# Minibinder mutations against a universal stress protein

The target is a nucleotide-binding universal stress protein of the UspA family, from Rhodanobacteraceae.

Target sequence: MKILIPVDGSAQSNRAARFVIRQWLQRGDLPDLTVVHVDLPLSAHIGGYLGAESVAQFHARNSELALRPVRRLLAKAGHIHEEVMCVGDPAEEIVRVATKGRHELIAMGSHGRGAVGSMFLGSVVLKVLSRSKVPVVVVR

Starting binder sequence: MTSEEIMARLRRNHPEVAEKIKKVGAWIYPDGTIAYFLQLKGSPKLEMKEKIKEAIDQFLEEEEAAQ

Here is the predicted structure of the unmutated complex.
């Protein structure tokens, strides 16, 4: 089974990885795991000022920071995973990566950074649900 | 709780939302962790997306209260 785990570095996105570890890895199952981080694009003004190389380094740094907690979780669980770093709209990129990679499941936290009180479904999650051709697990 | 039980509750409380769901299920762990999976039949319009969000939020609030 091939599972996509979107992360943004928040505690909520890490809960999705912990769920996958609990539900499959600790039970002796060995799914193919891909972890994806989608960074938001810089405005055209700022991107033009910095230049293409500086923009790329900025996004690489952001993705490195966002991926680090899940890397530690999966390394502690002894599991090898693939990583994908994207820039764009989170929901669009998540669905694109899931489709292109032929993933069978998307595992997400209920919300990301900037969580709203008692809300279970964040805006990114709801957009992914409406566009995804595969089931989406939402972890709280 | 089984997928059939979840769908039965959704059909009673939110029949229009239940019609848009292809698959649903939940994992509830003793430590209070809740995960659920959901697959929609299509790409609902904004108004229906808000109804889906509200129905799922209500369902999960009820499950947490029952723990």
């Amino acid at each position: 089974m091939k599972i996509l785990i979107p992360v943004d570095g928040s505690a909520q996105s890490n809960r999705a990885a912990r769920f996958v570890i609990r539900q499959w890895l600790q039970r002796g199952d060995l799914p193919d795991l891909t972890v994806v981080h989608v960074d938001l694009p810089l405005s055209a003004h700022i991107g033009g000022y910095l230049g293409a190389e500086s923009v790329a380094q900025f996004h690489a740094r952001n993705s490195e920071l966002a991926l680090r907690p899940v890397r530690r979780l999966l390394a502690k669980a002894g599991h090898i995973h693939e990583e994908v770093m994207c820039v764009g709209d989170p929901a669009e990129e998540i669905v694109r990566v899931a489709t292109k990679g032929r993933h069978e499941l998307i595992a997400m936290g209920s919300h990301g950074r900037g969580a709203v009180g008692s809300m279970f479904l964040g805006s990114v999650v709801l957009k992914v649900l409406s566009r995804s051709k595969v089931p989406v697990v939402v972890v709280r | 709780m089984t997928s059939e039980e979840i769908m039965a509750r959704l059909r009673r409380n939110h029949p229009e939302v239940a019609e848009k769901i292809k698959k649903v299920g939940a994992w509830i762990y003793p430590d209070g962790t809740i995960a659920y999976f959901l697959q929609l039949k299509g790409s609902p319009k904004l108004e229906m997306k808000e109804k889906i969000k509200e129905a799922i939020d209500q369902f999960l609030e009820e499950e947490e209260a029952a723990q």

Every structure and every effect on binding described here is computed rather than measured.

## The contact helix and the strands

Problem 1. Suppose the binder carries K53L. Is it predicted to bind more poorly?

Solution. No, about as well as before, so the starting design stays. In helix 3, binder Lys53 lies against target Met119, Leu121 and Leu126, while leucine keeps only Leu126. A new hydrogen bond from binder Lys49 to target Ser130 may offset this and other losses.

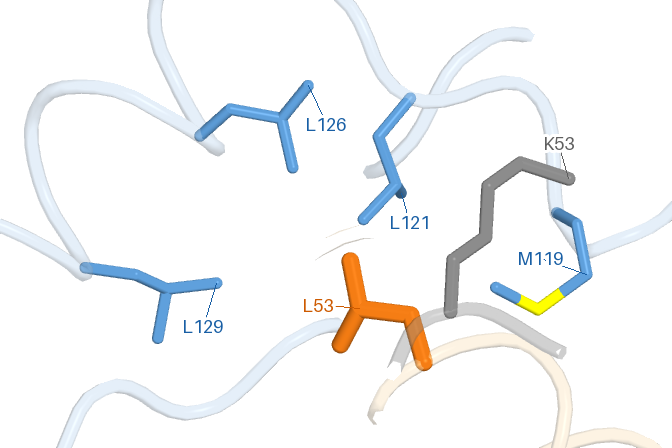
K53L beside target Met119, Leu121 and Leu126, with the old side chain gray, the new one orange and target residues blue. Dashes in these pictures mark polar contacts in a single prediction; the description keeps to bonds found in a majority of the models.

Problem 2. Is the Q39R variant worth pursuing for binding?

Solution. No, it is predicted to bind far worse. In strand 2, binder Gln39 hydrogen-bonds to the backbone of target Lys133 and rests against Val134 and Pro135. Arginine leaves the binder without a reliable placement, perhaps because a longer, charged side chain cannot reproduce that fit.

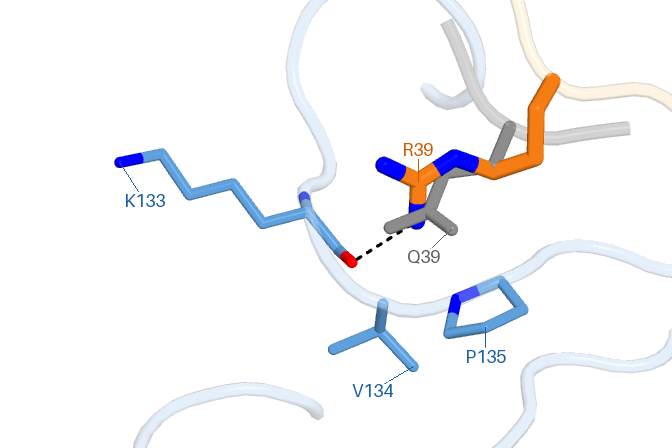
Q39R with target Lys133, Val134 and Pro135.

Problem 3. Good or bad for binding: L38I?

Solution. Neither, by prediction. Both side chains meet target Leu129, and the backbone hydrogen bond to target Val136 survives, so this strand position seems to accept either branching pattern.

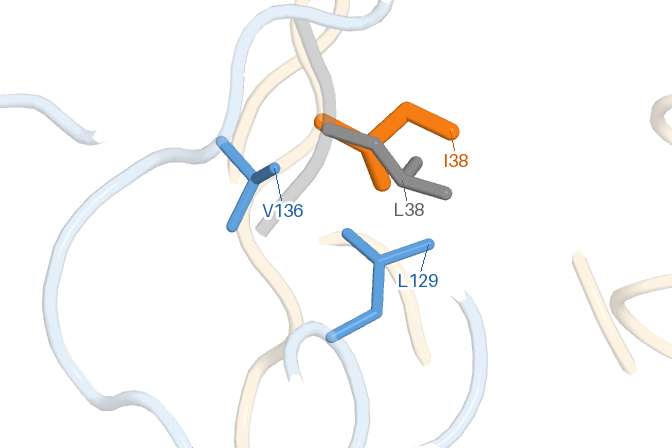
L38I with target Leu129 and Val136.

Problem 4. Would Y29W make this a poorer binder?

Solution. No, modelled binding is about the same. In strand 1, binder Tyr29 touches target Phe19 and Arg22 and hydrogen-bonds to Gln23. Tryptophan retains only Arg22, and the contacts do not explain why that costs so little.

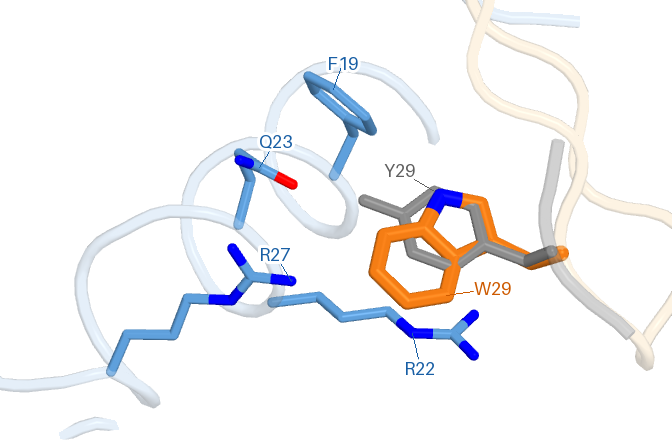
Y29W with target Phe19, Arg22 and Gln23.

Problem 5. Is L60K worth taking further?

Solution. No, computed binding is far worse. Binder Leu60, in helix 3, sits against target Phe120, whereas the lysine variant has no dependable docking position. Placing a charge on this hydrophobic contact is the likely cost.

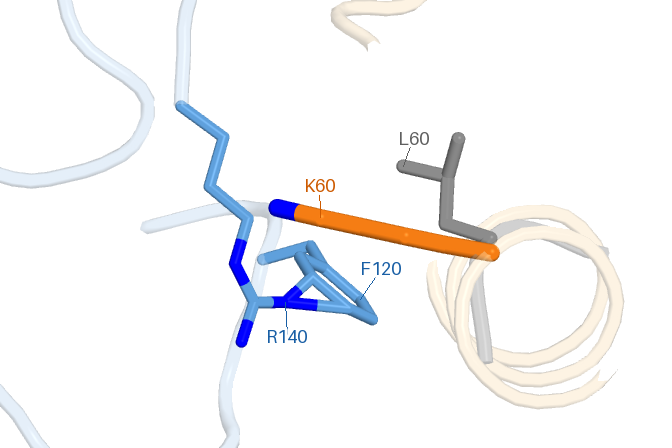
L60K overlaid on the earlier pose, with target Phe120 and Arg140.

Problem 6. Is K23V good or bad for binding?

Solution. Neither, in the model. Binder Lys23, in strand 1, only grazes target Pro135, and valine makes no lasting contact. There is apparently little to lose here.

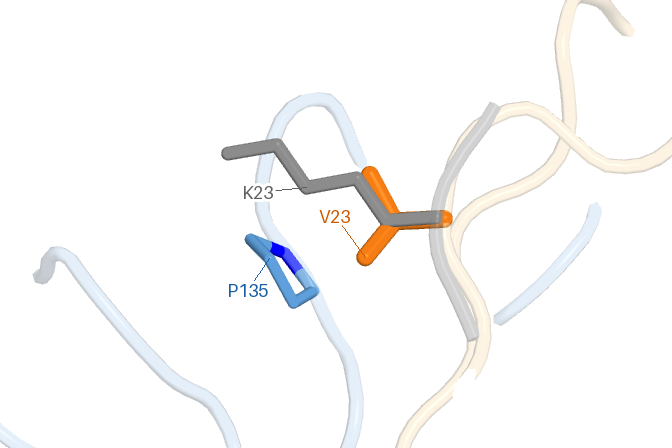
K23V with target Pro135.

## The binder's loops

Problem 7. Suppose D31I is present. Does binding suffer?

Solution. Yes, the predicted loss is large. Binder Asp31 forms a salt bridge with target Arg22. Isoleucine cannot pair with that positive charge, which may be why the modelled complex becomes uncertain.

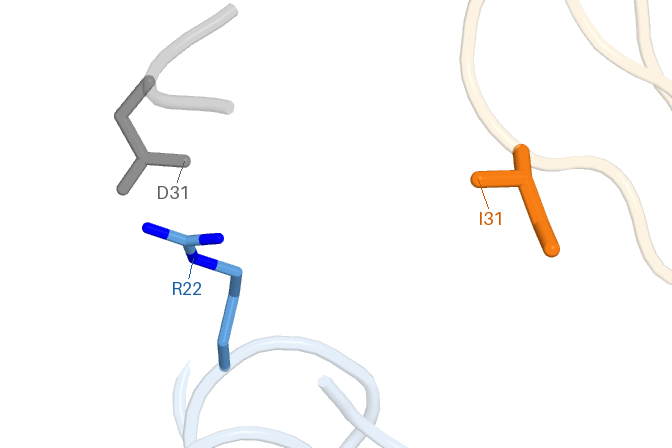
D31I with target Arg22.

Problem 8. Is the S43V variant worth pursuing?

Solution. Not for binding, which is predicted to stay about level. Binder Ser43 hydrogen-bonds to the backbone of target Ser130. Valine has no hydroxyl and merely brushes that residue, suggesting the bond is dispensable.

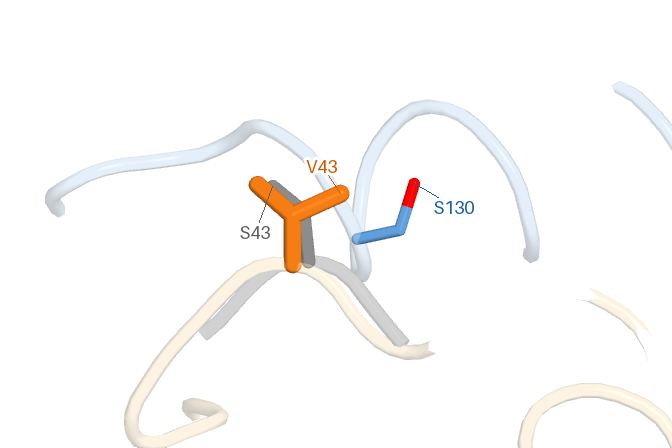
S43V with target Ser130.

Problem 9. Good or bad for binding: S43Q?

Solution. Neither, as computed. Glutamine trades serine's hydrogen bond for faint contact with target Ser130 and Arg131, while binder Trp27 gains a hydrogen bond to target Gln23. The starting sequence remains the best design so far.

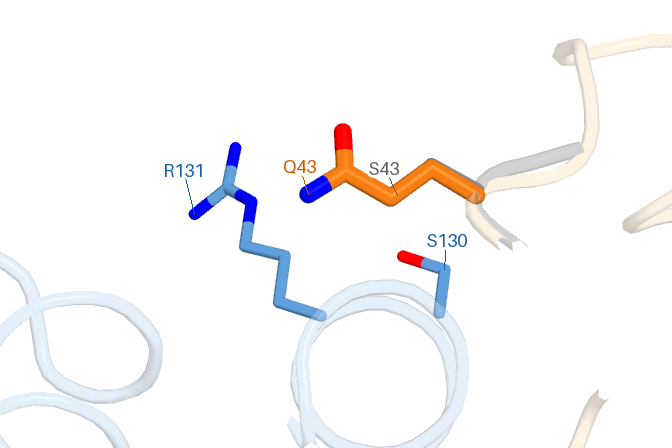
S43Q with target Ser130 and Arg131.

## Helix 3 and the pairing strand

Problem 10. With E64D, would the design bind more poorly?

Solution. No, it is expected to bind about as well. Aspartate is shorter than binder Glu64 but keeps the salt bridge to target Arg140, so charge may matter more than reach.

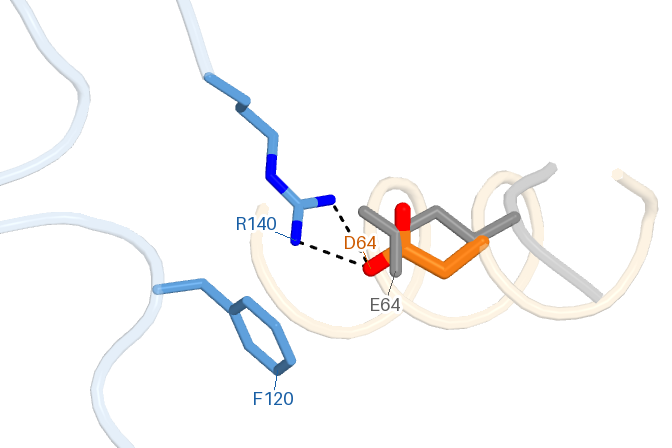
E64D with target Phe120 and Arg140.

Problem 11. Is K49Q worth pursuing for binding?

Solution. Yes, it is predicted to bind better and joins the best design so far. Binder Lys49 hardly meets target Leu126 and Ser130, whereas glutamine settles against Ser130 and hydrogen-bonds to it. Binder Asp57 also gains a hydrogen bond to the backbone of target Leu121, suggesting a better-seated helix.

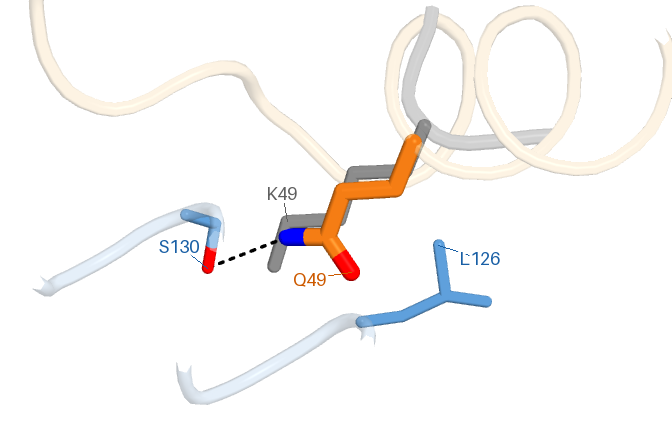
K49Q with target Leu126 and Ser130.

Problem 12. Does L40A help or harm binding?

Solution. It greatly harms predicted binding. Binder Leu40, in strand 2, leans on target Leu129, and with alanine no convincing complex emerges. A methyl group is probably too short to maintain that hydrophobic contact.

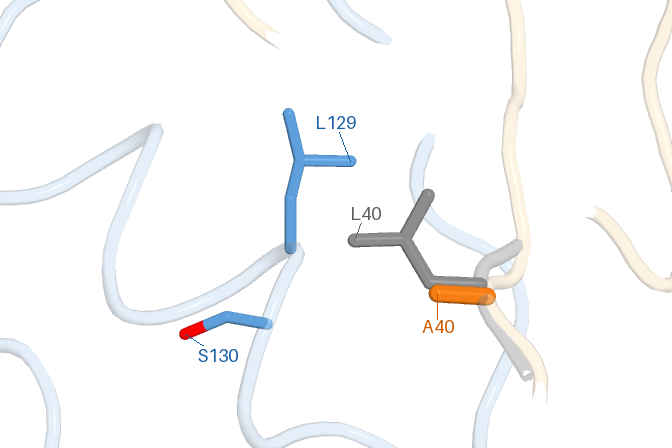
L40A with target Leu129 and Ser130.

Problem 13. Suppose D57N is added. Is the result a poorer binder?

Solution. Yes, by prediction. Like binder Asp57, asparagine touches target Phe120, but it loses the hydrogen bond to the backbone of target Leu121. A carboxylate is plausibly the better partner for a backbone NH.

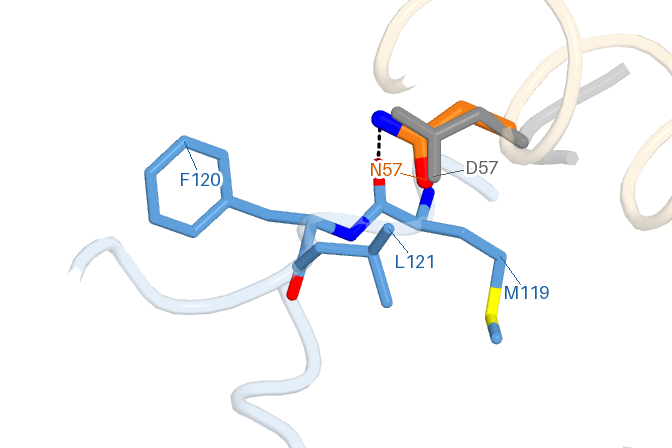
D57N with target Met119, Phe120 and Leu121.

Problem 14. Is the Q49N variant worth following up?

Solution. No, modelled binding is far worse. Asparagine, one carbon shorter than binder Gln49, loses target Ser130 and only skims Glu104. The whole binder shifts, and its Gln39 lets go of target Lys133, Val134 and Pro135. The amide appears to need glutamine's reach.

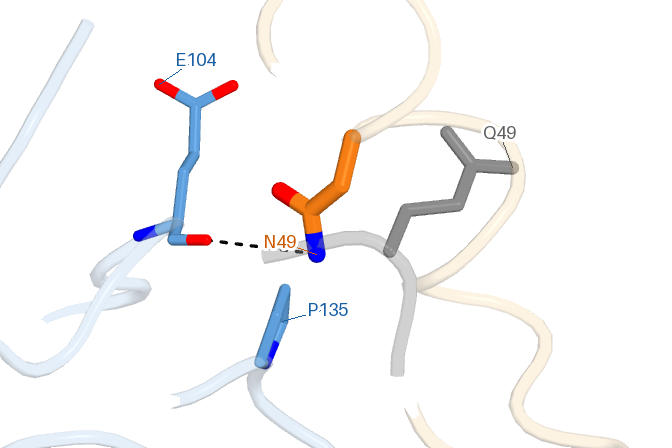
Q49N with target Glu104 and Pro135, the old binder overlaid on the new pose.

Problem 15. Good or bad for binding: Y36V?

Solution. Good, with a large predicted gain, and the mutation is kept. Tyrosine and valine make the same backbone hydrogen bond to target Val138, so the contacts do not explain this step. One possibility is that valine, which favors strands, steadies the pairing with less bulk.

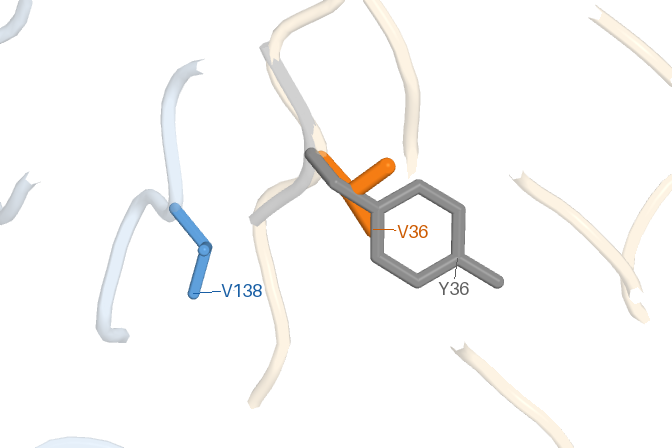
Y36V with target Val138.

## Around target Ser130

Problem 16. Would S43Y weaken binding?

Solution. No, it strengthens predicted binding and is carried forward. The binder loop gives up its hydrogen bond to target Ser130, and tyrosine lies against target Arg131 and Lys133. Its broad ring may cover these long side chains as valine and glutamine do not, though those were tried on an earlier design.

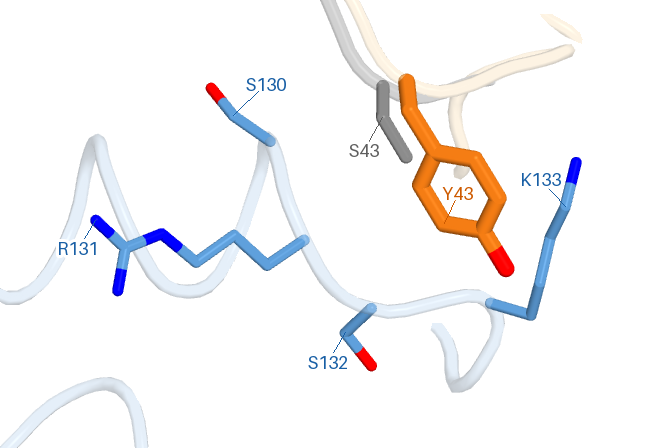
S43Y with target Ser130, Arg131, Ser132 and Lys133.

Problem 17. Is the Q49F variant worth pursuing?

Solution. No, it is expected to bind worse. Binder Gln49 now rests against target Leu126 and Ser130, while phenylalanine meets Leu129 and Ser130. Some contacts form elsewhere, but others go, including the hydrogen bond from binder Gln39 to target Lys133. The bulky ring may disturb the neighboring fit.

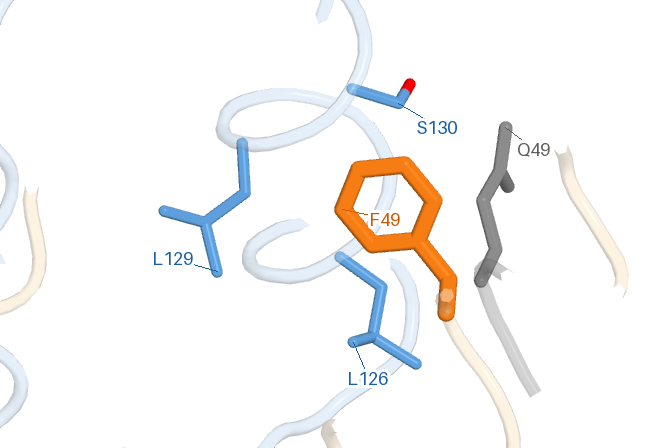
Q49F with target Leu126, Leu129 and Ser130.

## Around target Phe120

Problem 18. Is L60V good or bad for binding?

Solution. Good, according to the prediction, so it enters the best design so far. By this step binder Leu60 lies against target Arg140, whereas valine meets Phe120. Binder Val36 and Ile56 also reach that ring, and binder Leu40 regains target Leu129. A smaller side chain that stays nonpolar may let these surfaces close together.

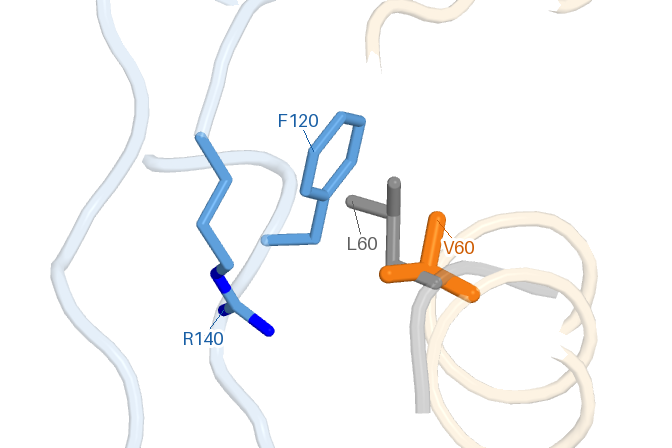
L60V with target Phe120 and Arg140.

Problem 19. Suppose the binder carries I56M. Does it bind more poorly?

Solution. No, computed binding is about the same, and isoleucine stays. Binder Ile56 touches target Phe120 and Leu121, while methionine keeps only Leu121. A new contact between binder Val60 and target Arg140 may compensate.

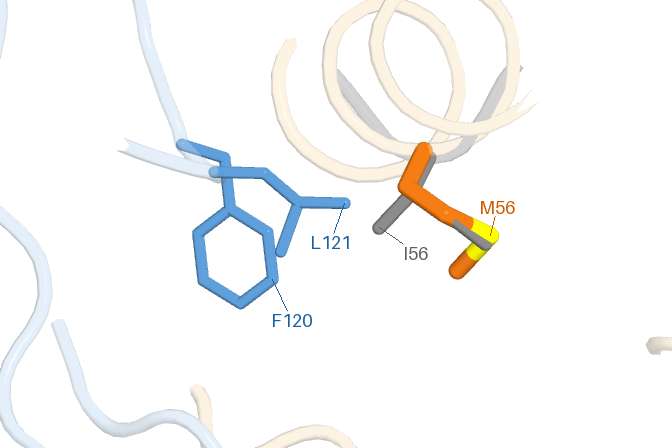
I56M with target Phe120 and Leu121.

## What this target wants from a binder

The best design overall carries Y36V, S43Y, K49Q and L60V, and is predicted to bind far better than the start.

Its sequence: MTSEEIMARLRRNHPEVAEKIKKVGAWIYPDGTIAVFLQLKGYPKLEMQEKIKEAIDQFVEEEEAAQ

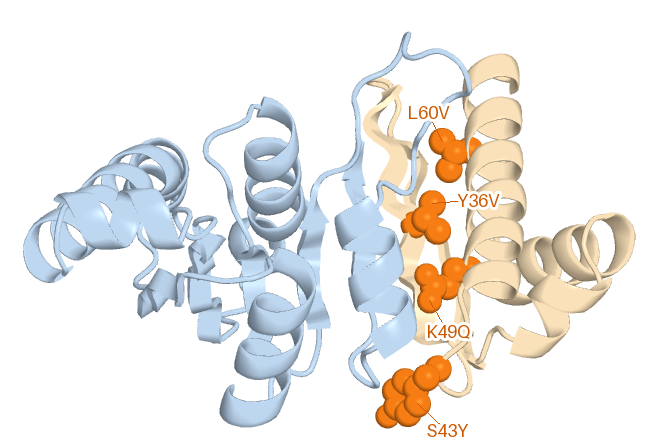
The final complex, with the target pale blue, the binder pale orange and side chains that differ from the start as orange spheres.

The predictions favor a binder strand whose Ile34, Val36 and Leu38 pair through their backbones with target Arg140, Val138 and Val136. Along it, they prefer valine to tyrosine at 36, accept leucine or isoleucine at 38, and favor glutamine at 39 for the backbone of target Lys133 and leucine at 40 for target Leu129.

On the binder's helix, they favor glutamine at 49 beside target Ser130, aspartate at 57 for the backbone of target Leu121, and a compact hydrophobic residue at 60 against target Phe120. In the loops, they favor aspartate at 31 opposite target Arg22 and tyrosine at 43 across target Arg131 and Lys133. Binder Trp27 and Tyr29 cover target Phe19 and Gln23, and either acidic residue at 64 pairs with target Arg140.

The predictions disfavor positive charge at binder positions 39 and 60, removing the acid at 31 or 57, cutting Leu40 down to alanine, and replacing Gln49 with a shorter amide or a bulky ring.